# Covering a long helical face on a WXG100 protein

The site on this WXG100 family type VII secretion target, from Sutcliffiella, is a long strip of aliphatic and aromatic side chains bordered by polar and charged ones. A binder has to shield that strip from water without crowding it, while leaving the polar groups at its margins either solvated or paired. The starting point was a 67-residue minibinder that laid two helices, joined by a short loop, along the site.

Target sequence: MGTVSYARNQVSEIVSNRSSLTRVIDQLNSFKTTLNSGWQAKEIDYVNIAIDNINKEITRITNELESIENAIMTAAYEIEREEREARERAEREARERAEREKAANK

Starting binder sequence: MRRRRYLFDPDETARDVRRFLRQARRRLRRRLEEIMPDVGGFSPEVREILRSFYRPVMEALDGVDRP

Backbone model:
């Protein structure tokens, strides 16, 4: 398994967790809608505020997770590129050494 | 000590993300439980509505960072 494939598996787990957090937001919003369609009591005001604050925290968490997902993939691609370029350089140098040896033995 | 020129170490990042998610789940759970005090005067009707949504919300939250 290469570096990019490994990183993709890690990102997939984070995406699954982000999806679970999004489901929490969806259920809290549905709940808030139900409450507000039928009730006007002051105790509902505290629940609405608490739900809004929880949704804001979840949104901040999901935004941070998405940033981490992108950083993981970017770094994985950079590592594979650097490894490929190092191999190509080493192969070029090996060919040049072999040609110098061939010329010296002629 | 090694320094990364890029902001990424896959194994260390994965462990940090799992710890972060567990801590976030604990904080969110506590905040959700604070909406449902038995003390503090929610009417029976409001309590029933809260109960009907609370369990699915907590189940969704428990799915975060499941091993």
């Amino acid at each position: 398994m290469g570096t990019v494939s490994y990183a993709r598996n890690q990102v997939s787990e984070i995406v699954s967790n982000r999806s679970s957090l999004t489901r929490v937001i969806d259920q809290l919003n549905s709940f808030k809608t139900t409450l507000n369609s039928g009730w006007q009591a002051k105790e509902i005001d505290y629940v609405n505020i608490a739900i809004d604050n929880i949704n804001k925290e979840i949104t901040r968490i999901t935004n941070e997770l998405e940033s981490i997902e992108n950083a993981i993939m970017t770094a994985a691609y950079e590592i594979e590129r650097e490894e490929r370029e190092a191999r190509e350089r080493a192969e070029r140098e090996a060919r040049e050494r072999a040609e110098r040896e061939k010329a010296a033995n002629k | 000590m090694r320094r990364r020129r890029y902001l990424f170490d896959p194994d260390e990042t994965a462990r940090d993300v799992r710890r972060f998610l567990r801590q976030a789940r604990r904080r969110l759970r506590r905040r959700l439980e604070e909406i449902m005090p038995d003390v503090g005067g929610f009417s029976p009707e409001v309590r029933e509505i809260l109960r009907s949504f609370y369990r699915p919300v907590m189940e969704a939250l428990d799915g975060v960072d499941r091993p």

Every verdict on binding here was calculated from a predicted structure, so neither structures nor outcomes were measured. Each round was compared with the baseline, the best design up to that point, and all substitutions were in the binder.

## The first helix and the connecting loop

Round 1 made Val17→Ile in the first helix, where the valine rested against target Ile14. Predicted binding was essentially unchanged, and the baseline stayed. The isoleucine met the same Ile14, while the distant binder Phe42 lost contact with target Glu43. The extra carbon apparently fitted but found no new partner.

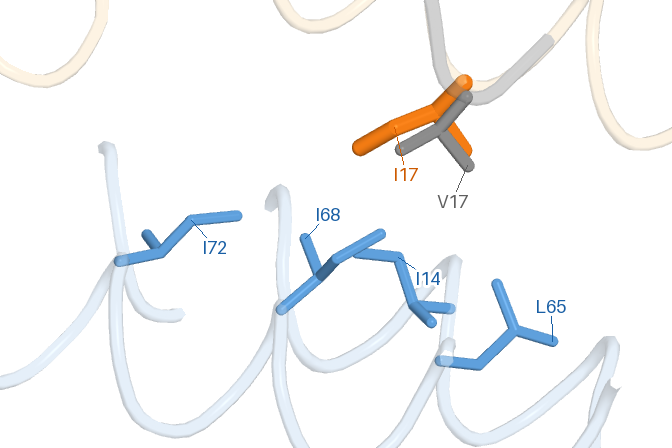
Val17→Ile, with the old side chain in gray, the new one in orange, and target Ile14, Leu65, Ile68 and Ile72 in blue. Each close-up shows one of several predicted models, with close polar atoms joined by dashes; a bond that most other predictions lack is treated as absent in the text.

In the connecting loop, binder Phe42 lay against target Glu43 and Val47, and round 2 tried Phe42→Tyr. This was predicted to be tolerated, without a gain, and was not kept. The tyrosine held on to Val47 and exchanged Glu43 for target Tyr46, which may have been a roughly even trade.

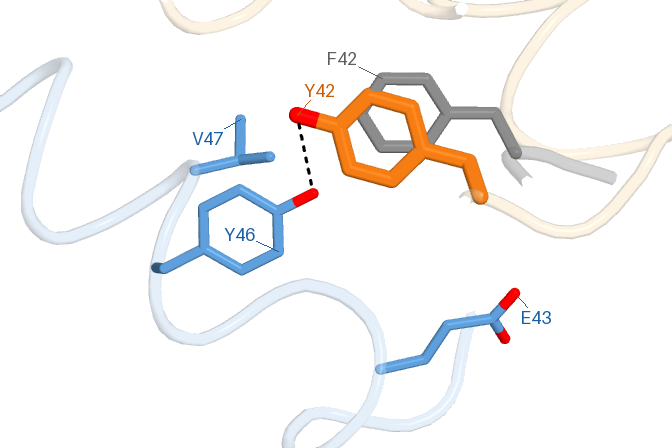
Phe42→Tyr beside target Glu43, Tyr46 and Val47.

Round 3 introduced Leu21→Phe at a first-helix position that touched target Asn17 and Leu65. The variant ranked far lower and was dropped. It could not be placed reliably on the target, so there were no new contacts to read. A plausible explanation is that a broad, rigid ring did not fit the space the leucine had occupied.

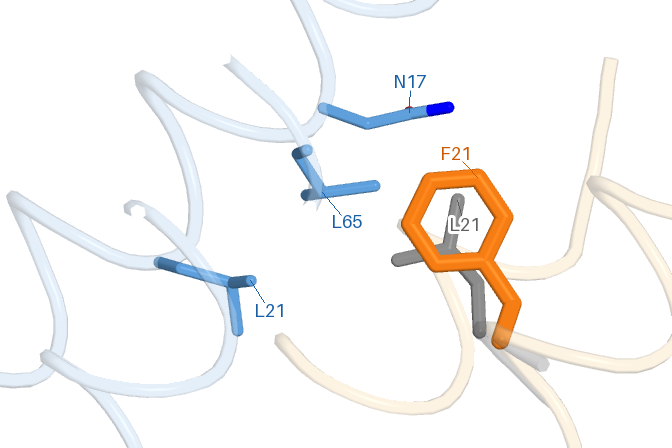
Binder Leu21→Phe with target Asn17, Leu21 and Leu65.

One turn along, binder Ala24 faced target Ile61, and round 4 made Ala24→Lys. The ranking hardly moved, so alanine remained. The lysine still touched Ile61; elsewhere, binder Ala60 reached target Arg23 and binder Phe42 left target Glu43. Lysine's methylenes can supply a nonpolar contact while its charge extends into water, which probably let it substitute here.

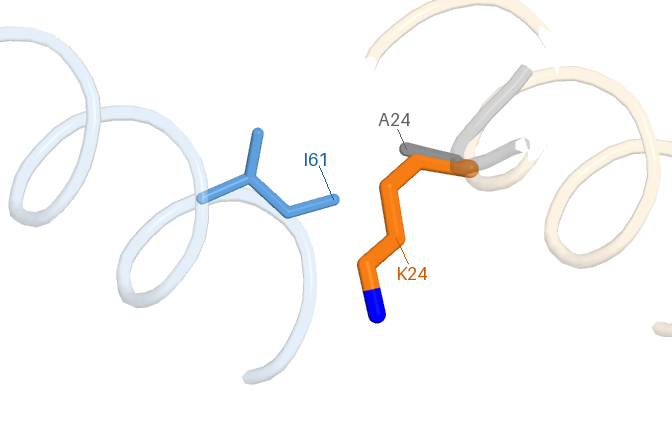
Ala24→Lys next to target Ile61.

## Around target Gln27 and Ile54

Round 5 made Ala60→Thr in the second helix, where the alanine contacted target Val24. The calculation favored this substitution, and it entered the baseline. Threonine preserved the Val24 contact and added a hydrogen bond to target Gln27, although the salt bridge from binder Arg18 to target Glu13 disappeared. With both a methyl and a hydroxyl, threonine seems well matched to a spot where the hydrophobic strip meets its polar border.

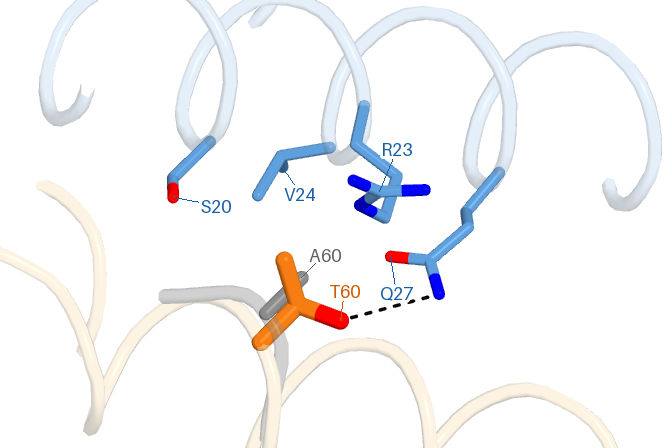
Ala60→Thr among target Ser20, Arg23, Val24 and Gln27.

In that baseline, Arg31 of the binder's first helix leaned on target Ile54 and formed a salt bridge with target Glu57. Round 6 tested Arg31→Lys, which ranked about level and was not adopted. Lysine reproduced both interactions, and a salt bridge appeared between binder Arg4 and target Glu82. Either version of an aliphatic stalk with a positive tip seemed to serve.

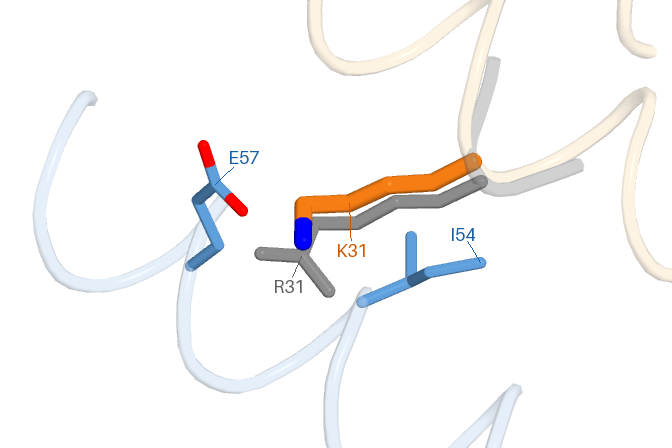
Arg31→Lys with target Ile54 and Glu57.

Round 7 changed the neighboring residue, Leu32→Val, where the leucine had reached target Leu28 and Ile54. The resulting design was expected to be a stronger binder and became the baseline. Valine itself only grazed Ile54, but binder Ile49 now met target Phe31, binder Leu61 met target Val24, and binder Arg4 paired with target Glu82. Removing bulk from the first helix may have allowed the second to settle more closely, making the benefit an indirect one.

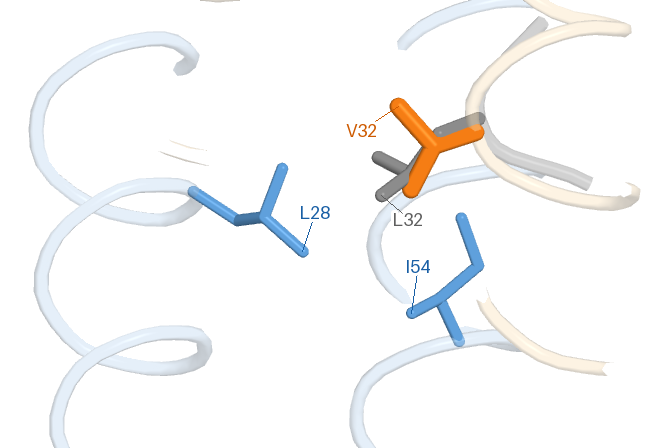
Leu32→Val near target Leu28 and Ile54.

Round 8 combined Leu28→Phe/Phe42→Lys. Binder Leu28, in the first helix, was nestled among target Glu57, Ile58 and Ile61, while the loop phenylalanine by then touched target Glu43 and Tyr46. Predicted binding was much weaker, and both substitutions were discarded. The new Phe28 contacted target Ile54 in place of the leucine's partners, and Lys42 retained only Glu43. Among other rearrangements, binder Phe20 moved from target Ile61 to Ile68, and binder Leu50 lost target Phe31. The larger ring may have disturbed the register of the helices, but its effect could not be separated from that of the loop substitution.

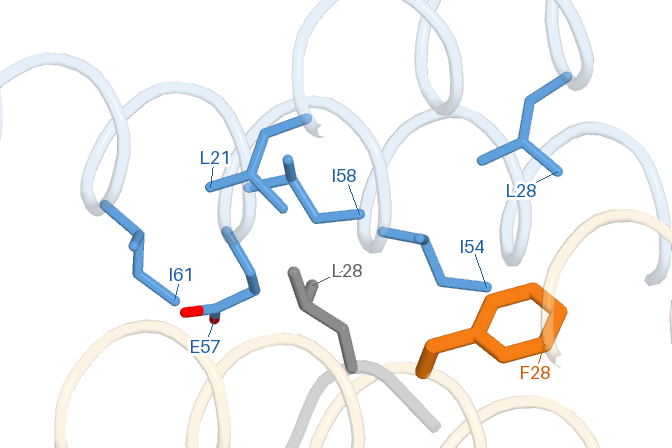
Binder Leu28→Phe with target Leu21, Leu28, Ile54, Glu57, Ile58 and Ile61.

## Along the second helix

Binder Phe53 sat against target Phe31 when round 9 made Phe53→Tyr. The variant ranked lower and was set aside. Tyrosine touched both Phe31 and target Thr34, but binder Glu45 lost target Trp39, binder Ile49 lost Phe31, and the binder's Arg4 salt bridge opened. A hydroxyl on the end of a rigid ring may have nudged this stretch of helix away from the target.

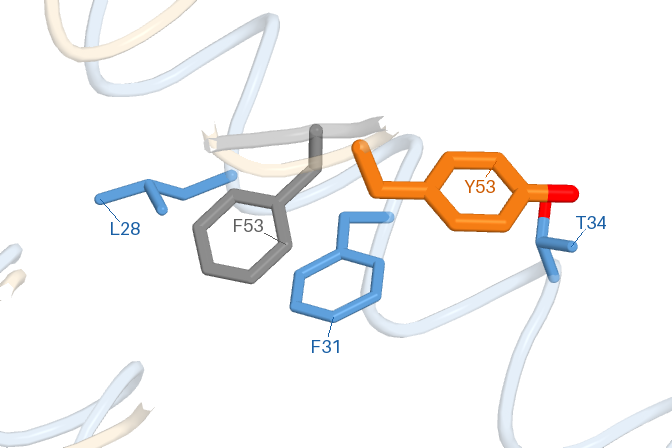
Phe53→Tyr beside target Leu28, Phe31 and Thr34.

Round 10 tried Phe53→Gln, replacing the same ring against target Phe31. The calculation was about indifferent, and phenylalanine stayed. Glutamine maintained the Phe31 contact, and binder Leu50 took over target Leu35 from binder Ile49. An aromatic ring was thus apparently dispensable, and a flexible polar side chain may have adapted where tyrosine could not. The binder's Glu45 and Ile49 also lost the same contacts as with tyrosine, so those losses alone did not explain the previous result.

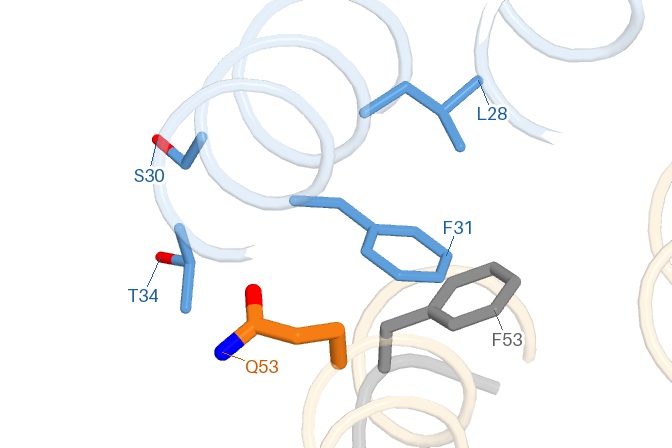
Phe53→Gln beside target Leu28, Ser30, Phe31 and Thr34.

Round 11 made Thr60→Asn, at a point when the threonine contacted target Ser20, Arg23 and Val24 and hydrogen-bonded to target Gln27. The substitution was predicted to be damaging, and threonine was retained. Asparagine only brushed those residues, with no hydrogen bond to Gln27, and binder Arg4 lost target Glu82. Polarity alone appeared insufficient; threonine's compact branched shape probably supplied packing and positioned the hydroxyl as well.

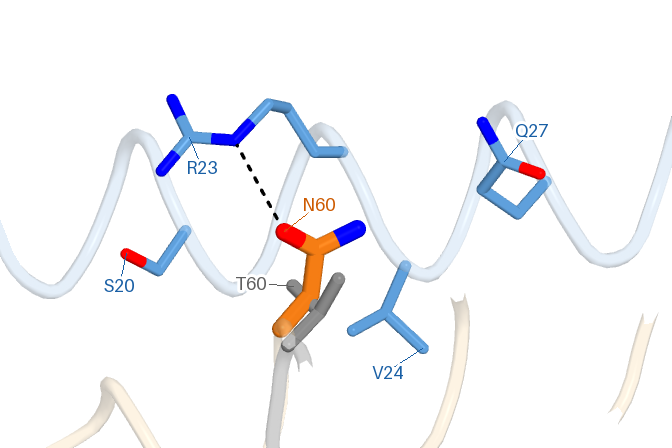
Thr60→Asn among target Ser20, Arg23, Val24 and Gln27.

## The patch near target Asn17 and the outer edges

Round 12 brought Leu21→Met to the first-helix leucine that lay against target Asn17 and Leu65. This design was expected to be a weaker binder and went no further. Methionine kept both partners, and only the contact between binder Thr60 and target Ser20 was lost, which explains little. Taken with the phenylalanine result, it suggested a preference for leucine's particular size and branching over hydrophobicity as such.

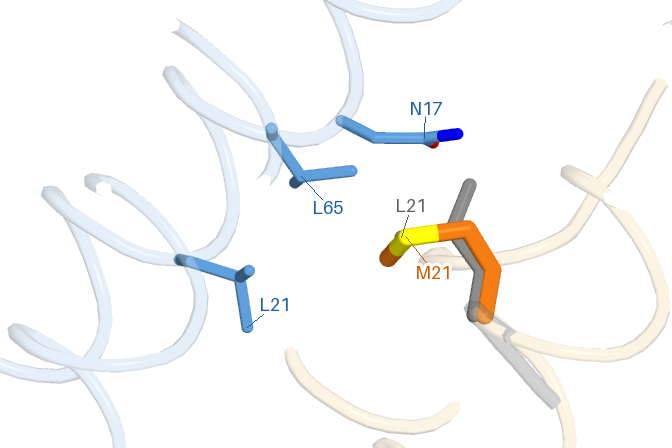
Binder Leu21→Met with target Asn17, Leu21 and Leu65.

Round 13 paired Asp11→Leu/Ser43→Tyr at opposite ends of the interface. The first-helix aspartate made glancing contact with target Tyr6, as did the loop serine with target Trp39 and Glu43. The pair was strongly disfavored by the calculation and was rejected. No dependable bound arrangement emerged, and neither substitution was tested alone. One or both of these small polar residues may have mattered for the binder's own shape, or occupied a place with no room for bulk.

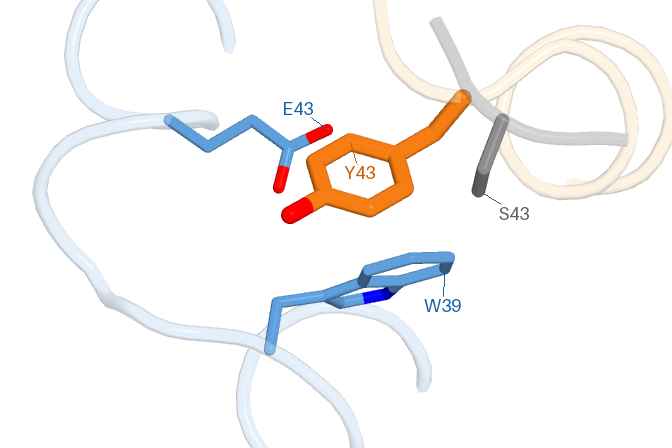
Ser43→Tyr, superimposed on the earlier design's pose, with target Trp39 and Glu43.

Just beyond the second helix, binder Val64 covered target Leu21, and round 14 made Val64→His. Predicted binding was weaker, so valine stayed. Histidine left Leu21 and merely skimmed target Asn17. Binder Asp65 lost its backbone hydrogen bond to Asn17, which bonded to binder Arg25 instead, and several other contacts shifted. Uncovering a hydrophobic target residue likely cost more than the rearrangement returned.

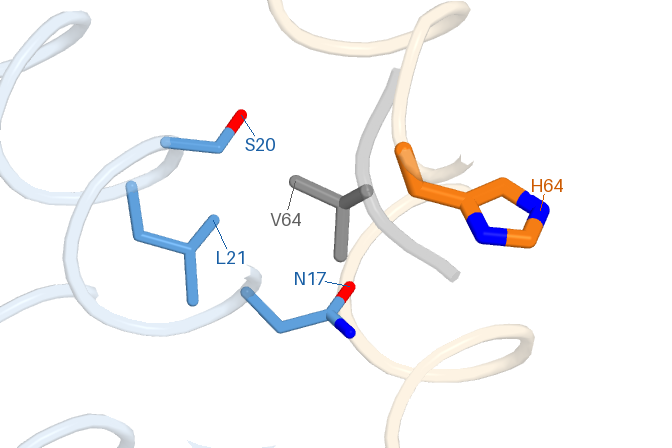
Val64→His near target Asn17, Ser20 and Leu21.

Round 15 tested Leu61→Gln in the second helix, where the leucine rested on target Val24. The variant ranked far below the baseline and was not kept. Its position on the target was too uncertain for contacts to be assigned. An amide here may have been stranded in nonpolar surroundings, disrupting the interface or the packing between the binder's own helices.

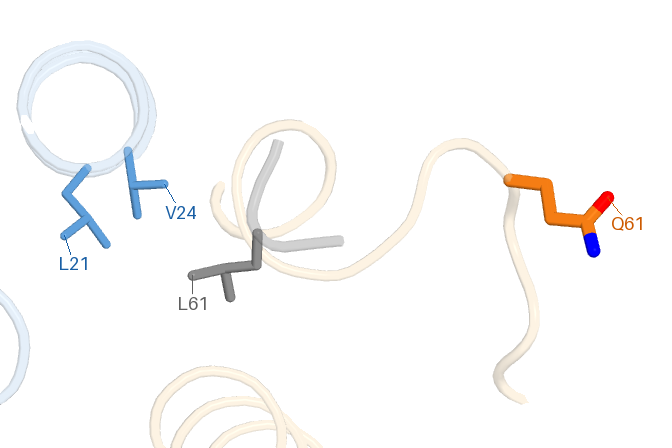
Leu61→Gln, superimposed on the earlier design's pose, with target Leu21 and Val24.

Round 16 combined Asp38→Val/Gly63→Glu. The aspartate, late in the first helix, had no consistent target partner, and the glycine, at the end of the second, scarcely reached target Asn17. Together the substitutions were predicted to be advantageous, and both joined the baseline. Val38 lay against target Tyr46, while Glu63 formed a hydrogen bond with target Ser20 and a salt bridge with target Arg23; binder Ile49 gave up target Leu35. Added nonpolar contact, charge pairing and the replacement of a helical glycine could all have contributed, and neither substitution can be credited alone.

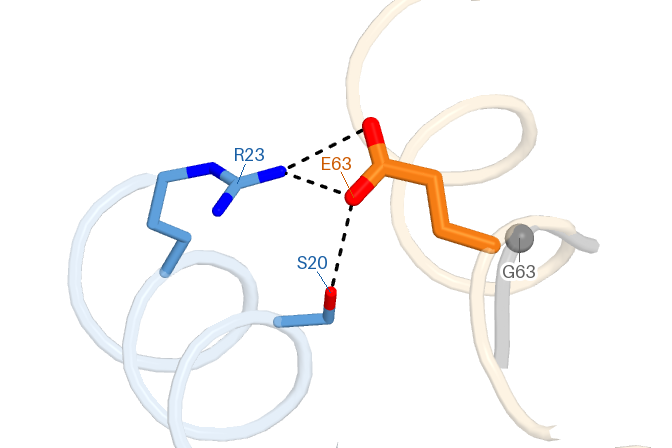
Gly63→Glu with target Ser20 and Arg23.

## The interface as a whole

The best design overall came from round 16 and carried Leu32→Val/Asp38→Val/Ala60→Thr/Gly63→Glu. It ranked far higher than the starting design, and its interface was predicted with confidence.

Final binder sequence: MRRRRYLFDPDETARDVRRFLRQARRRLRRRVEEIMPVVGGFSPEVREILRSFYRPVMETLDEVDRP

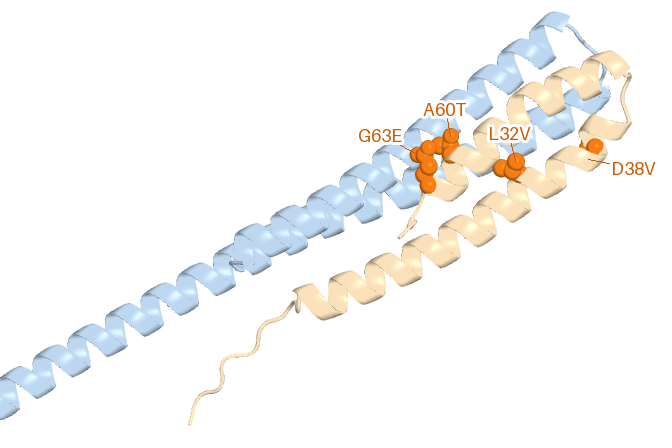
The final complex, with the target in pale blue, the binder in pale orange, and side chains that differ from the start as orange spheres.

The predictions favored a closely fitted hydrophobic core. On the binder's first helix, Val17, Phe20, Leu21, Ala24 and Leu28 covered target Ile14, Ile58, Ile61 and Leu65, and Ile35, Val38 and Val39 continued over target Tyr46, Val47 and Ala50. On the second, binder Val46, Ile49, Leu50 and Phe53 covered the region of target Phe31 and Trp39, while binder Val57, Leu61 and the loop residue Val64 followed target Leu28, Val24 and Leu21. Among the binder positions tested, the calculation preferred leucine at 21, the smaller valine at 32, and aliphatic side chains at 61 and 64. It allowed some latitude at 17, 24, 31 and 42.

Along the border, the favored design matched each polar group to a partner: threonine at binder position 60 for target Gln27, positive side chains at 27 and 31 for target Glu57, and glutamate at 63, introduced together with Val38, for target Ser20 and Arg23. In the binder, the predictions argued against phenylalanine or methionine at 21, tyrosine at 53, asparagine at 60, glutamine at 61 and histidine at 64, and against the pairs Leu28→Phe/Phe42→Lys and Asp11→Leu/Ser43→Tyr. Overall, they favored keeping the aliphatic core snug and extending it with side chains suited to the chemistry at its edges.